The target is a transcriptional repressor, or one domain of it, from unclassified Candidatus Aminicenantes.

Target sequence: MPKEVILNLLSRTSKHMSAKEIHATLYRMHPRIGLTTISRTLDLLYRMGLIYKLDIVDGHTRYEFRSGEKKEHHHLICPEC

Starting nanobody binder, numbered sequentially along the chain: QVQLQESGGGLVQAGGSLRLSCTYSGQTSSSMVVGWFRQAPGKERETVATIIIGSGGPQYADAVKGRFTISRDNAKDTVYLEMNSLKPEDTAVYYCASVDLRDDHDAWTNWGQGTQVTVSS

Here is the predicted structure of the unmutated complex.
């Protein structure tokens, strides 16, 4: 269940999320999934090849789901957006 | 509990295309993930692409992004890997595998027997 919940969250966002951010985002619907469980589940999903790890900016490991389509929000599609 | 069988491998020239099929049977669910993996001689098996059978999008290894497409046809209990712009370094045995995200397993639990893909220059 934690694997499914976390993977579904990451698949619906282009945001790079830390374990703490995932925990905060899931707290309302899944208050029983603790930070330690989220951290272990993220490591498992990474080792299984289902998500990516990023080392960035604020010193926290961040995670993302990467699609085959590049999510570059180029101005080429809509220059007036 | 879930059986997987790959098909569609073969010999193809560089720049060519090939579509692999992974047909699954047994006790499946919307939380099942099917993945394609490959293993070249002398190398470790690596993830190529994954897809959740119910919802969620596909995921790809960097080496195949833009060239390979994973898709599913739930009516036929089949996951496809469409491979385009093939390169000799794509030569490998390709496997499909599955895991149910609700299971308390820390590895892919069901594996097919593999299908050979050979890309000649």
């Amino acid at each position: 269940m934690p694997k499914e919940v976390i993977l579904n969250l990451l698949s619906r966002t282009s945001k790079h999320m830390s374990a703490k951010e995932i925990h905060a985002t899931l707290y309302r619907m899944h208050p029983r999934i603790g930070l330690t469980t989220i951290s272990r589940t993220l490591d498992l999903l990474y080792r299984m090849g289902l998500i990516y790890k990023l080392d960035i900016v604020d010193g926290h490991t961040r995670y993302e789901f990467r699609s085959g389509e590049k999510k570059e929000h180029h101005h080429l599609i809509c220059p007036e957006c | 509990q879930v059986q997987l069988q790959e098909s569609g491998g073969g010999l193809v020239q560089a720049g060519g295309s090939l579509r692999l099929s992974c047909t699954y049977s047994g006790q499946t669910s919307s939380s099942m993930v099917v993945g394609w993996f490959r293993q070249a001689p002398g190398k470790e098996r690596e993830t190529v692409a994954t897809i959740i059978i119910g919802s969620g999008g596909p995921q790809y290894a960097d080496a195949v992004k833009g060239r390979f497409t994973i898709s599913r046809d739930n009516a036929k209990d089949t996951v496809y890997l469409e491979m385009n712009s093939l390169k000799p370094e794509d030569t490998a045995v390709y496997y499909c595998a599955s895991v149910d995200l609700r299971d308390d397993h820390d590895a892919w639990t069901n594996w097919g027997q593999g299908t050979q893909v050979t890309v000649s220059s």

All structures and binding effects here are predicted by computation, not measured.

Round 1. What is the predicted binding consequence of mutating the binder from S to L at position 31 and D to L at position 104? S31, in CDR1, hydrogen-bonds to target E4, while D104, in CDR3, only grazes target K3.

Result: Predicted binding is reduced, and the starting design remains the running best. The variant has no reliable placement on the target. Leucine cannot make serine's side-chain hydrogen bond, which may contribute.

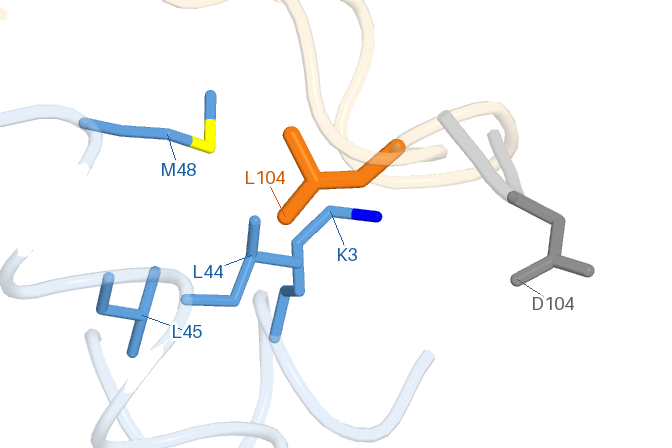
D to L at position 104, overlaid on the earlier pose, with the old side chain gray, the new one orange and target K3, L44, L45 and M48 blue. These views use one predicted model apiece and draw its polar contacts as dashes; a bond that most other predictions lack is treated as absent in the text.

Round 2. Is my colleague right that G to V at position 57, D to Y at position 100 and L to N at position 101 weaken predicted binding? G57 in CDR2 skims target F65. In CDR3, D100 skims target K3 and L101 rests against target K3, E4 and L7.

Result: Yes, binding is predicted to weaken. No dependable pose emerges, but polar asparagine may be a poor substitute for leucine beside hydrophobic target L7.

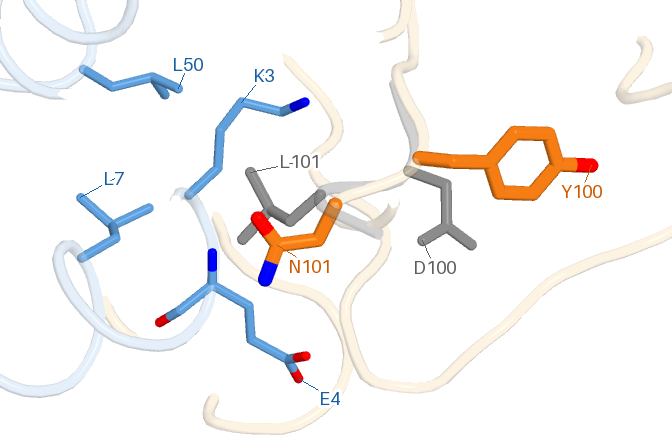
L to N at position 101 and D to Y at position 100, overlaid on the earlier pose, with target K3, E4, L7 and L50.

Round 3. Do I to F at position 52 and H to S at position 105 cost any predicted binding? I52 in CDR2 contacts target L7, and the backbone of H105 in CDR3 hydrogen-bonds to target K3.

Result: No, they gain predicted binding, and both are carried forward. F52 touches target F65 as well as L7, while S105 keeps the backbone bond. The larger ring plausibly bridges the two hydrophobic residues, though neither mutation is tested alone.

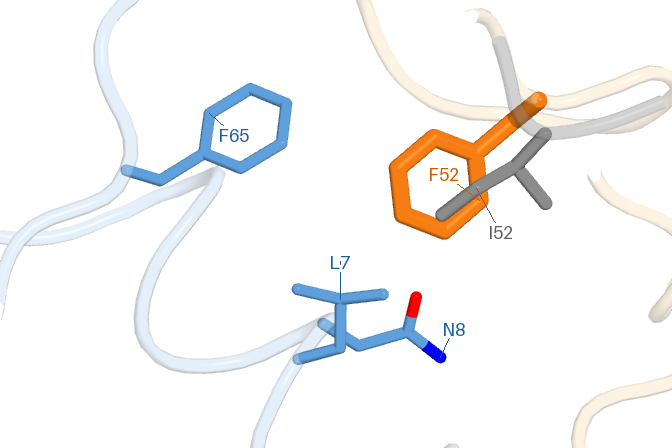
I to F at position 52, with target L7, N8 and F65.

Round 4. Would you expect Q to D at position 59 and R to H at position 102 to destabilise the complex? Q59 in CDR2 hydrogen-bonds to the target backbone at G49, L50 and R66 and lies against target L50, Y52, F65 and R66. R102 in CDR3 forms a salt bridge with target E4.

Result: Yes, the modelled complex is greatly destabilised, and its geometry is uncertain. Aspartate cannot donate hydrogen bonds as glutamine does, and mostly neutral histidine probably gives up the salt bridge.

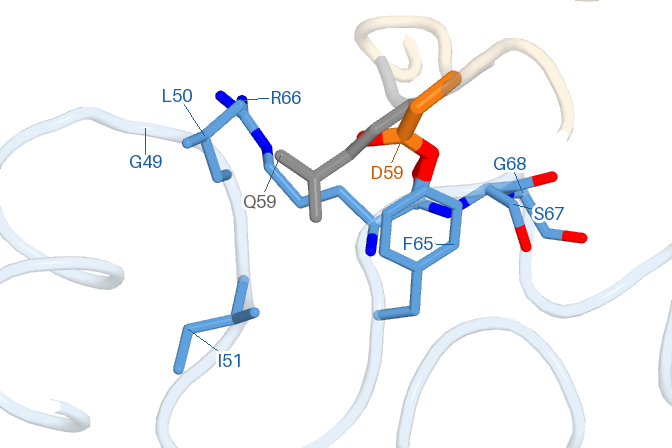
Q to D at position 59, with target G49, L50, F65 and R66.

Round 5. I'm deciding whether to order the variant with L to K at position 101, where leucine contacts target E4 and L7. Is it predicted to bind better or worse than the running best?

Result: Far worse; predicted binding drops sharply, with no trustworthy pose. Any attraction between lysine and target E4 apparently fails to repay the loss of a hydrophobic side chain.

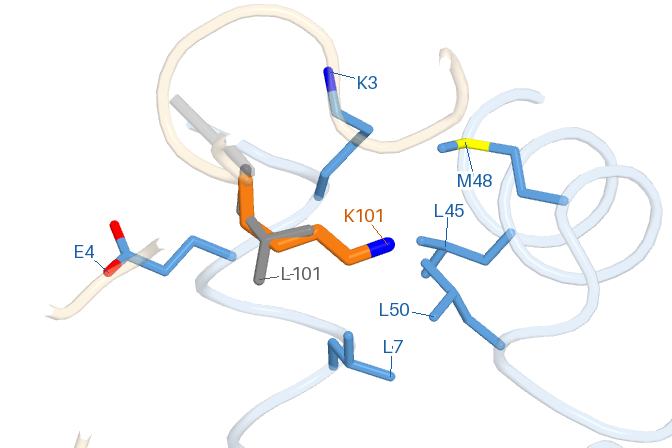
L to K at position 101, overlaid on the earlier pose, with target K3, E4, L7 and M48.

Round 6. When you have a moment, how does predicted affinity with L to F at position 101 and S to D at position 105 compare with the running best? L101 meets target E4 and L7, and S105 bonds through its backbone to target K3.

Result: It falls far short in predicted affinity. The binder cannot be placed reliably, so contacts offer no explanation. Either the ring's bulk or the new charge might disturb CDR3.

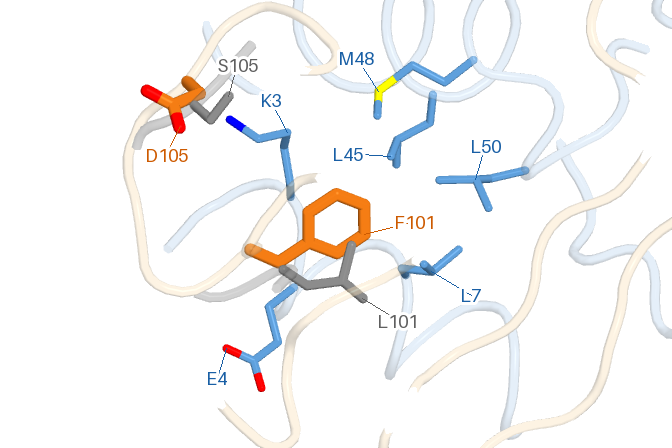
L to F at position 101 and S to D at position 105, with target K3, E4, L7 and M48.

Round 7. What is the predicted binding consequence of R to P at position 102? The arginine lies against target E4 and pairs with its charge.

Result: Predicted binding is greatly reduced, and no clear pose is found. Proline removes the positive charge and constrains the backbone, so both the salt bridge and the loop's shape may suffer.

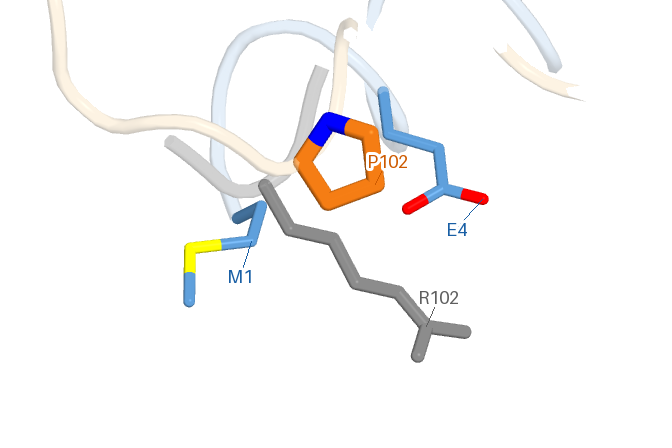
R to P at position 102, with target M1 and E4.

Round 8. Is it true, as my colleague thinks, that L to D at position 101, D to W at position 106 and A to Y at position 107 lower predicted affinity? In CDR3, L101 contacts target E4 and L7, D106 contacts target L44, and A107 brushes target M48.

Result: Yes, predicted affinity is much lower, without a dependable pose. A carboxylate near target E4 may be repelled, and the two large rings may crowd the target helix.

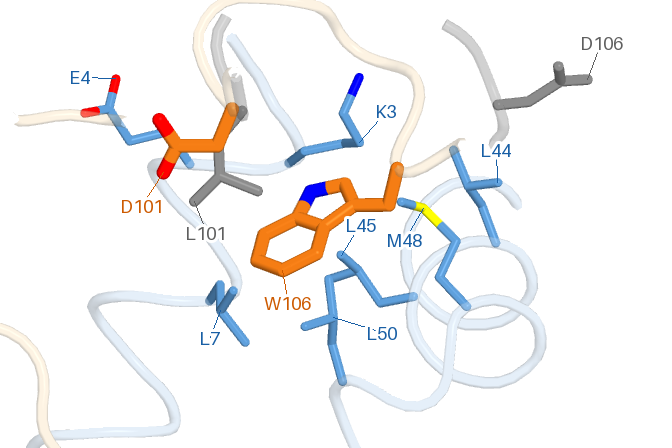
L to D at position 101 and D to W at position 106, overlaid on the earlier pose, with target E4, L7, L44 and M48.

Round 9. Do G to R at position 54 and P to A at position 58, both in CDR2, cost any predicted binding? G54 has no lasting target contact, and P58 only skirts target F65 through G68.

Result: No cost; predicted binding holds about level, and the running best is unchanged. R54 reaches target C78 and C81, and A58 forms a backbone-to-backbone hydrogen bond with target G68. These added contacts bring no evident net benefit.

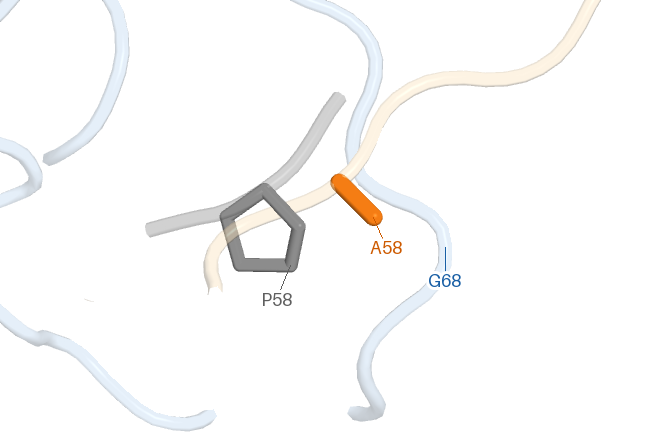
P to A at position 58, with target G68.

Round 10. Would you expect G to I at position 57 to destabilise the complex? This glycine makes only glancing contact with target F65.

Result: No, the complex is predicted to be stabilised, and I57 is kept. It settles against target F65, and that hydrophobic contact seems to outweigh the loss of the bond between the backbone of binder Y60 and target Y52.

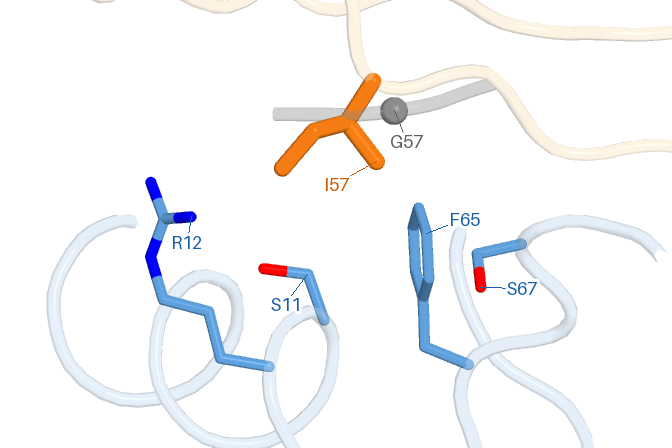
G to I at position 57, with target S11, R12, F65 and S67.

Round 11. Before I order Q to Y at position 59 with L to W at position 101, is predicted binding better or worse than the running best? Q59 bonds to the target backbone at L50 and R66 and touches target Y52, F65 and R66. L101 meets target E4 and L7.

Result: Far worse; predicted binding drops steeply, and the pose is unresolved. Either aromatic side chain may be too bulky for its site.

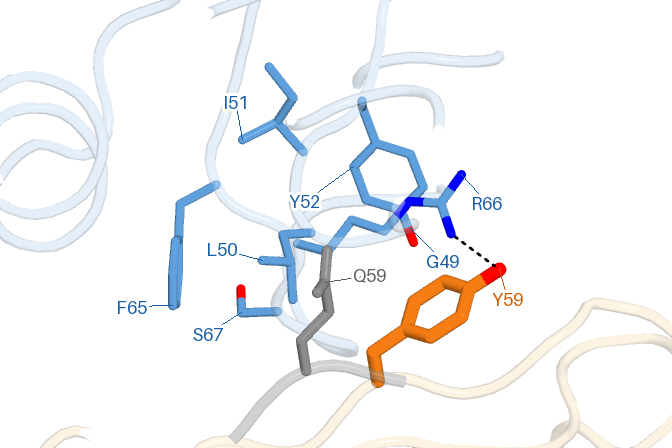
Q to Y at position 59, with target L50, Y52, F65 and R66.

Round 12. How does predicted affinity with F to L at position 52 and P to I at position 58 compare with the running best? F52 sits against target L7, S11 and F65, while P58 grazes target F65 through G68.

Result: It falls short in predicted affinity. L52 merely brushes target N8, and I58 stays as peripheral as proline. Binder Q59 gains contact with target L50 but loses its bond to target R66. Losing the ring's packing is a plausible cause.

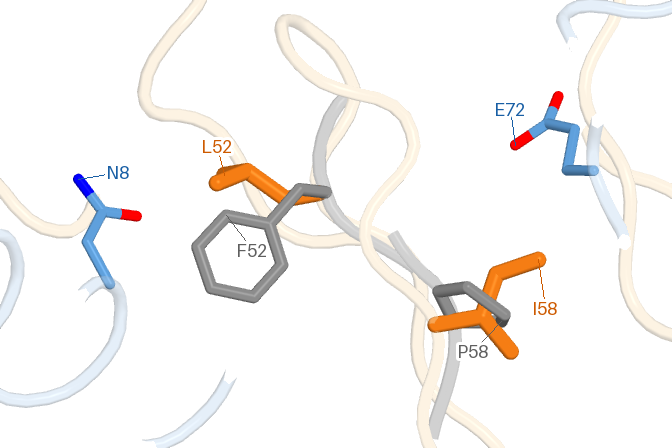
P to I at position 58 and F to L at position 52, with the old binder overlaid on the new pose beside target N8 and E72.

Round 13. What do Q to E at position 59 and D to N at position 106 mean for predicted binding? Q59 bonds to the target backbone at L50 and R66, and D106 leans on target L44.

Result: Predicted binding is reduced. E59 still touches target F65 and R66 but trades the backbone bonds for one to target Y52, and N106 only skims target L44 and M48. This suggests that glutamine's hydrogen-bond donor matters, although either mutation could contribute.

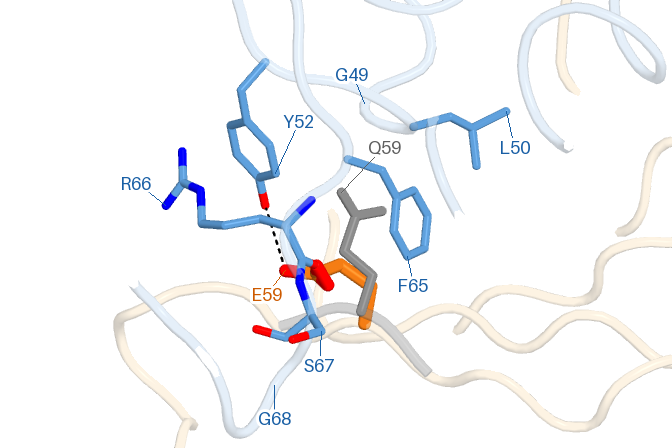
Q to E at position 59, with target L50, Y52, F65 and R66.

Round 14. Is my colleague right to expect poorer binding from T to I at position 28, G to R at position 54 and W to Y at position 108? Neither T28 in CDR1 nor G54 touches the target steadily. W108 in CDR3 bonds to the backbone of target M48 and covers target M48 and L50.

Result: No, it is predicted to bind more strongly, and all three are carried forward. I28 has no steady contact, R54 meets target C78, and Y108 keeps its hold on target M48 but not L50. The pose shifts: binder V33 reaches target L50, and binder T50 touches and bonds to target G49. Binder S31 and L101 let go of target E4, and Q59 loses its bond to target L50. No single mutation can be credited.

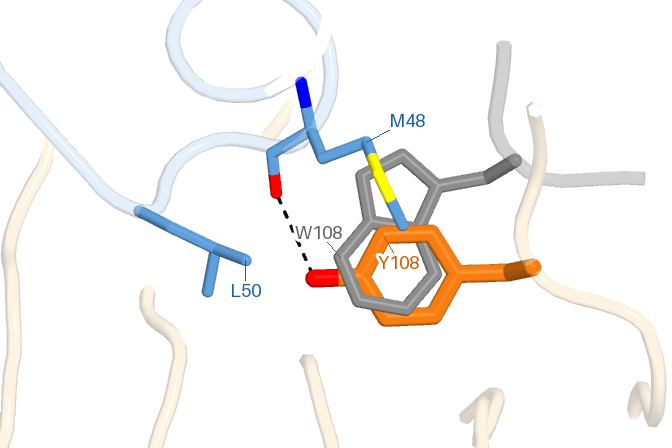
W to Y at position 108, with target M48 and L50.

Round 15. Do A to G at position 107 and Y to W at position 108 cost any predicted binding? A107 lightly touches target M48, while Y108 lies against it and bonds to its backbone.

Result: No, predicted binding gains, giving a new running best. G107 grazes target L44 and M48, and W108 keeps the bond and regains target L50. Binder S31 bonds to target E4 again and P58 bonds to target G68, while the recent contacts of binder V33 and T50 disappear. Glycine's flexibility may help seat tryptophan, but their effects are not separated.

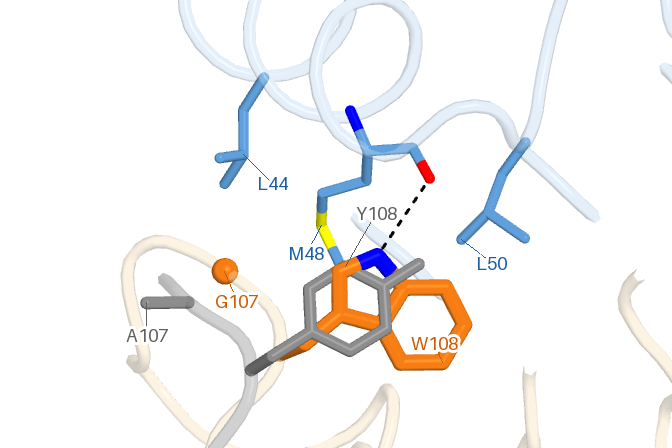
Y to W at position 108 and A to G at position 107, with target L44, M48 and L50.

Round 16. Would you expect T to N at position 50 and L to F at position 101 to destabilise the complex? T50 in CDR2 touches target L50, and L101 touches target E4 and L7.

Result: Yes, the modelled complex is destabilised. N50 adds a bond to the backbone of target G49, F101 spreads across target K3, E4, L7, L45, M48, L50 and I77, and binder I57 reaches target H73. However, binder R102 loses its salt bridge to target E4, which may outweigh those additions.

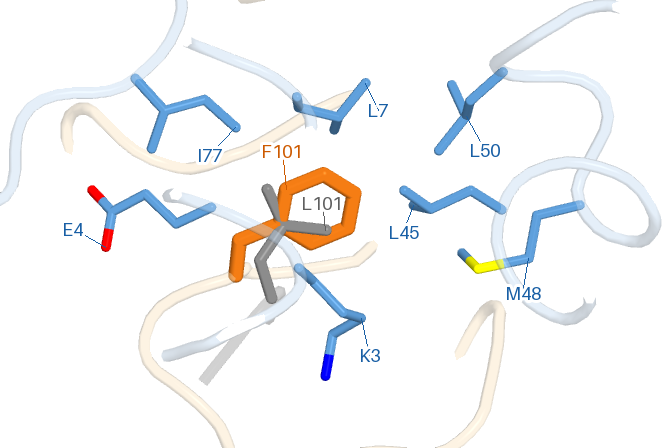
L to F at position 101, with target K3, E4, L7, L45, M48, L50 and I77.

Round 17. I'm considering ordering F to L at position 52 with I to F at position 57. Is predicted binding better or worse than the running best? F52 contacts target L7 and F65, and I57 contacts target F65 and L76.

Result: Worse; predicted binding drops. L52 keeps the same partners, while F57 exchanges target L76 for S11. Binder Q59 gains a bond to target Y52, but P58 loses its hold on target G68 and E69. Relocating the ring may spoil the fit of CDR2.

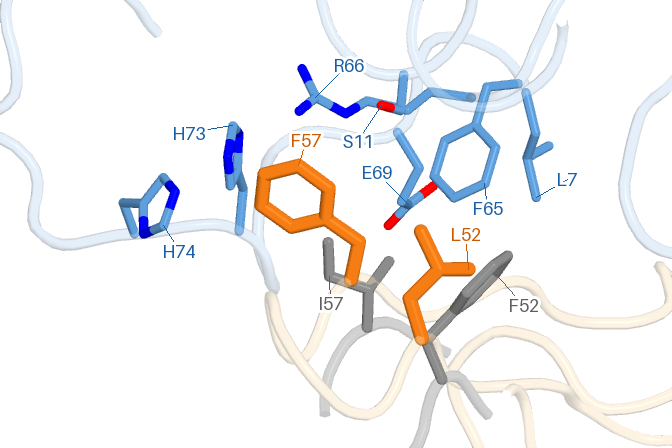
I to F at position 57 and F to L at position 52, with target L7, S11, F65 and E69.

Round 18. Could you tell me how V to I at position 99, D to S at position 100 and L to M at position 101 compare with the running best in predicted affinity? In CDR3, V99 contacts target M48, D100 brushes target K3, and L101 meets target E4 and L7.

Result: The variant is predicted to fall far short. I99 and S100 keep similar contacts, while M101 leaves target E4 and touches target K3, L7, L50 and I77. Binder S31 also loses its bond to target E4. A looser grip there may contribute, though the contacts hardly explain so large a drop.

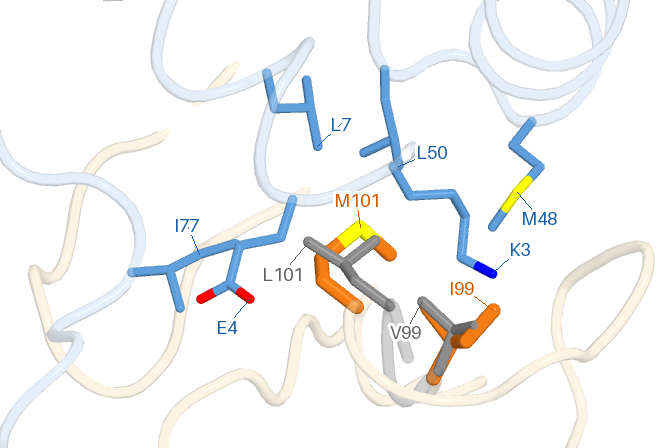
L to M at position 101 and V to I at position 99, with target K3, E4, L7, M48, L50 and I77.

Round 19. What is the predicted binding consequence of L to W at position 101 on its own? The leucine rests against target E4 and L7.

Result: Predicted binding is greatly reduced. W101 keeps both partners and adds target N8, and binder T50, F52 and Q59 gain contacts. Yet binder S31 and P58 lose their bonds to target E4 and G68, and I57 leaves target L76. The large ring probably nudges the binder out of its favoured seating.

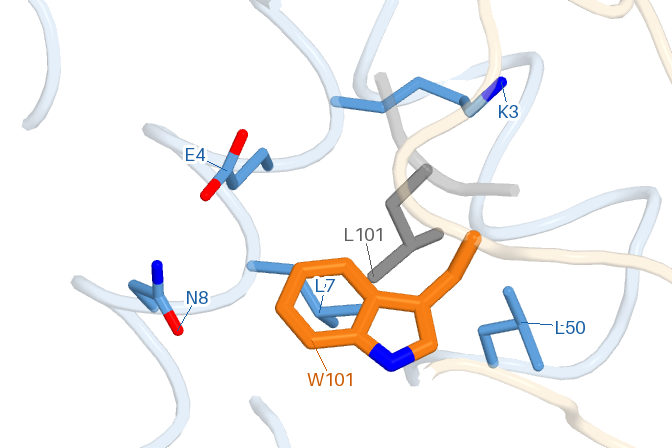
L to W at position 101, with target K3, E4, L7, N8 and L50.

The overall best design comes from round 15 and is predicted to bind far better than the start, with a confidently modelled interface. It carries T to I at position 28, I to F at 52, G to R at 54, G to I at 57, H to S at 105 and A to G at 107.

Final sequence: QVQLQESGGGLVQAGGSLRLSCTYSGQISSSMVVGWFRQAPGKERETVATIFIRSGIPQYADAVKGRFTISRDNAKDTVYLEMNSLKPEDTAVYYCASVDLRDDSDGWTNWGQGTQVTVSS

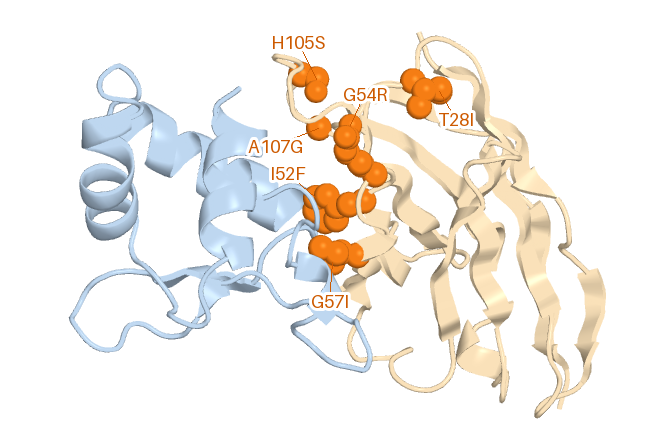
The whole final complex, with the target pale blue, the binder pale orange and the side chains that differ from the start as orange spheres.

What does this target want from a binder? The predictions favour hydrophobic cover from CDR2: an aromatic F52 across target L7 and F65, and a branched I57 against target F65 and L76. Of the retained mutations, only I57 shows a benefit in isolation. They also favour hydrogen bonds to the target backbone, from the neutral amide of Q59 to target L50 and R66 and from an aromatic donor at 108 to target M48. Tyrosine can serve there, while tryptophan also covers target L50.

Along the target's first helix, the predictions favour leucine at binder position 101, a positive R102 and a hydrogen-bonding S31 beside target E4, and CDR3 backbone bonds to target K3. They argue against replacing L101, since every variant carrying a polar, charged, aromatic or methionine substitute fares worse, though only lysine and tryptophan are tested alone. Proline at 102 is also disfavoured, as are, in combination with other mutations, histidine at 102, acids or tyrosine at 59 and leucine at 52. Extra contacts appear to be worth little when they displace the existing ones.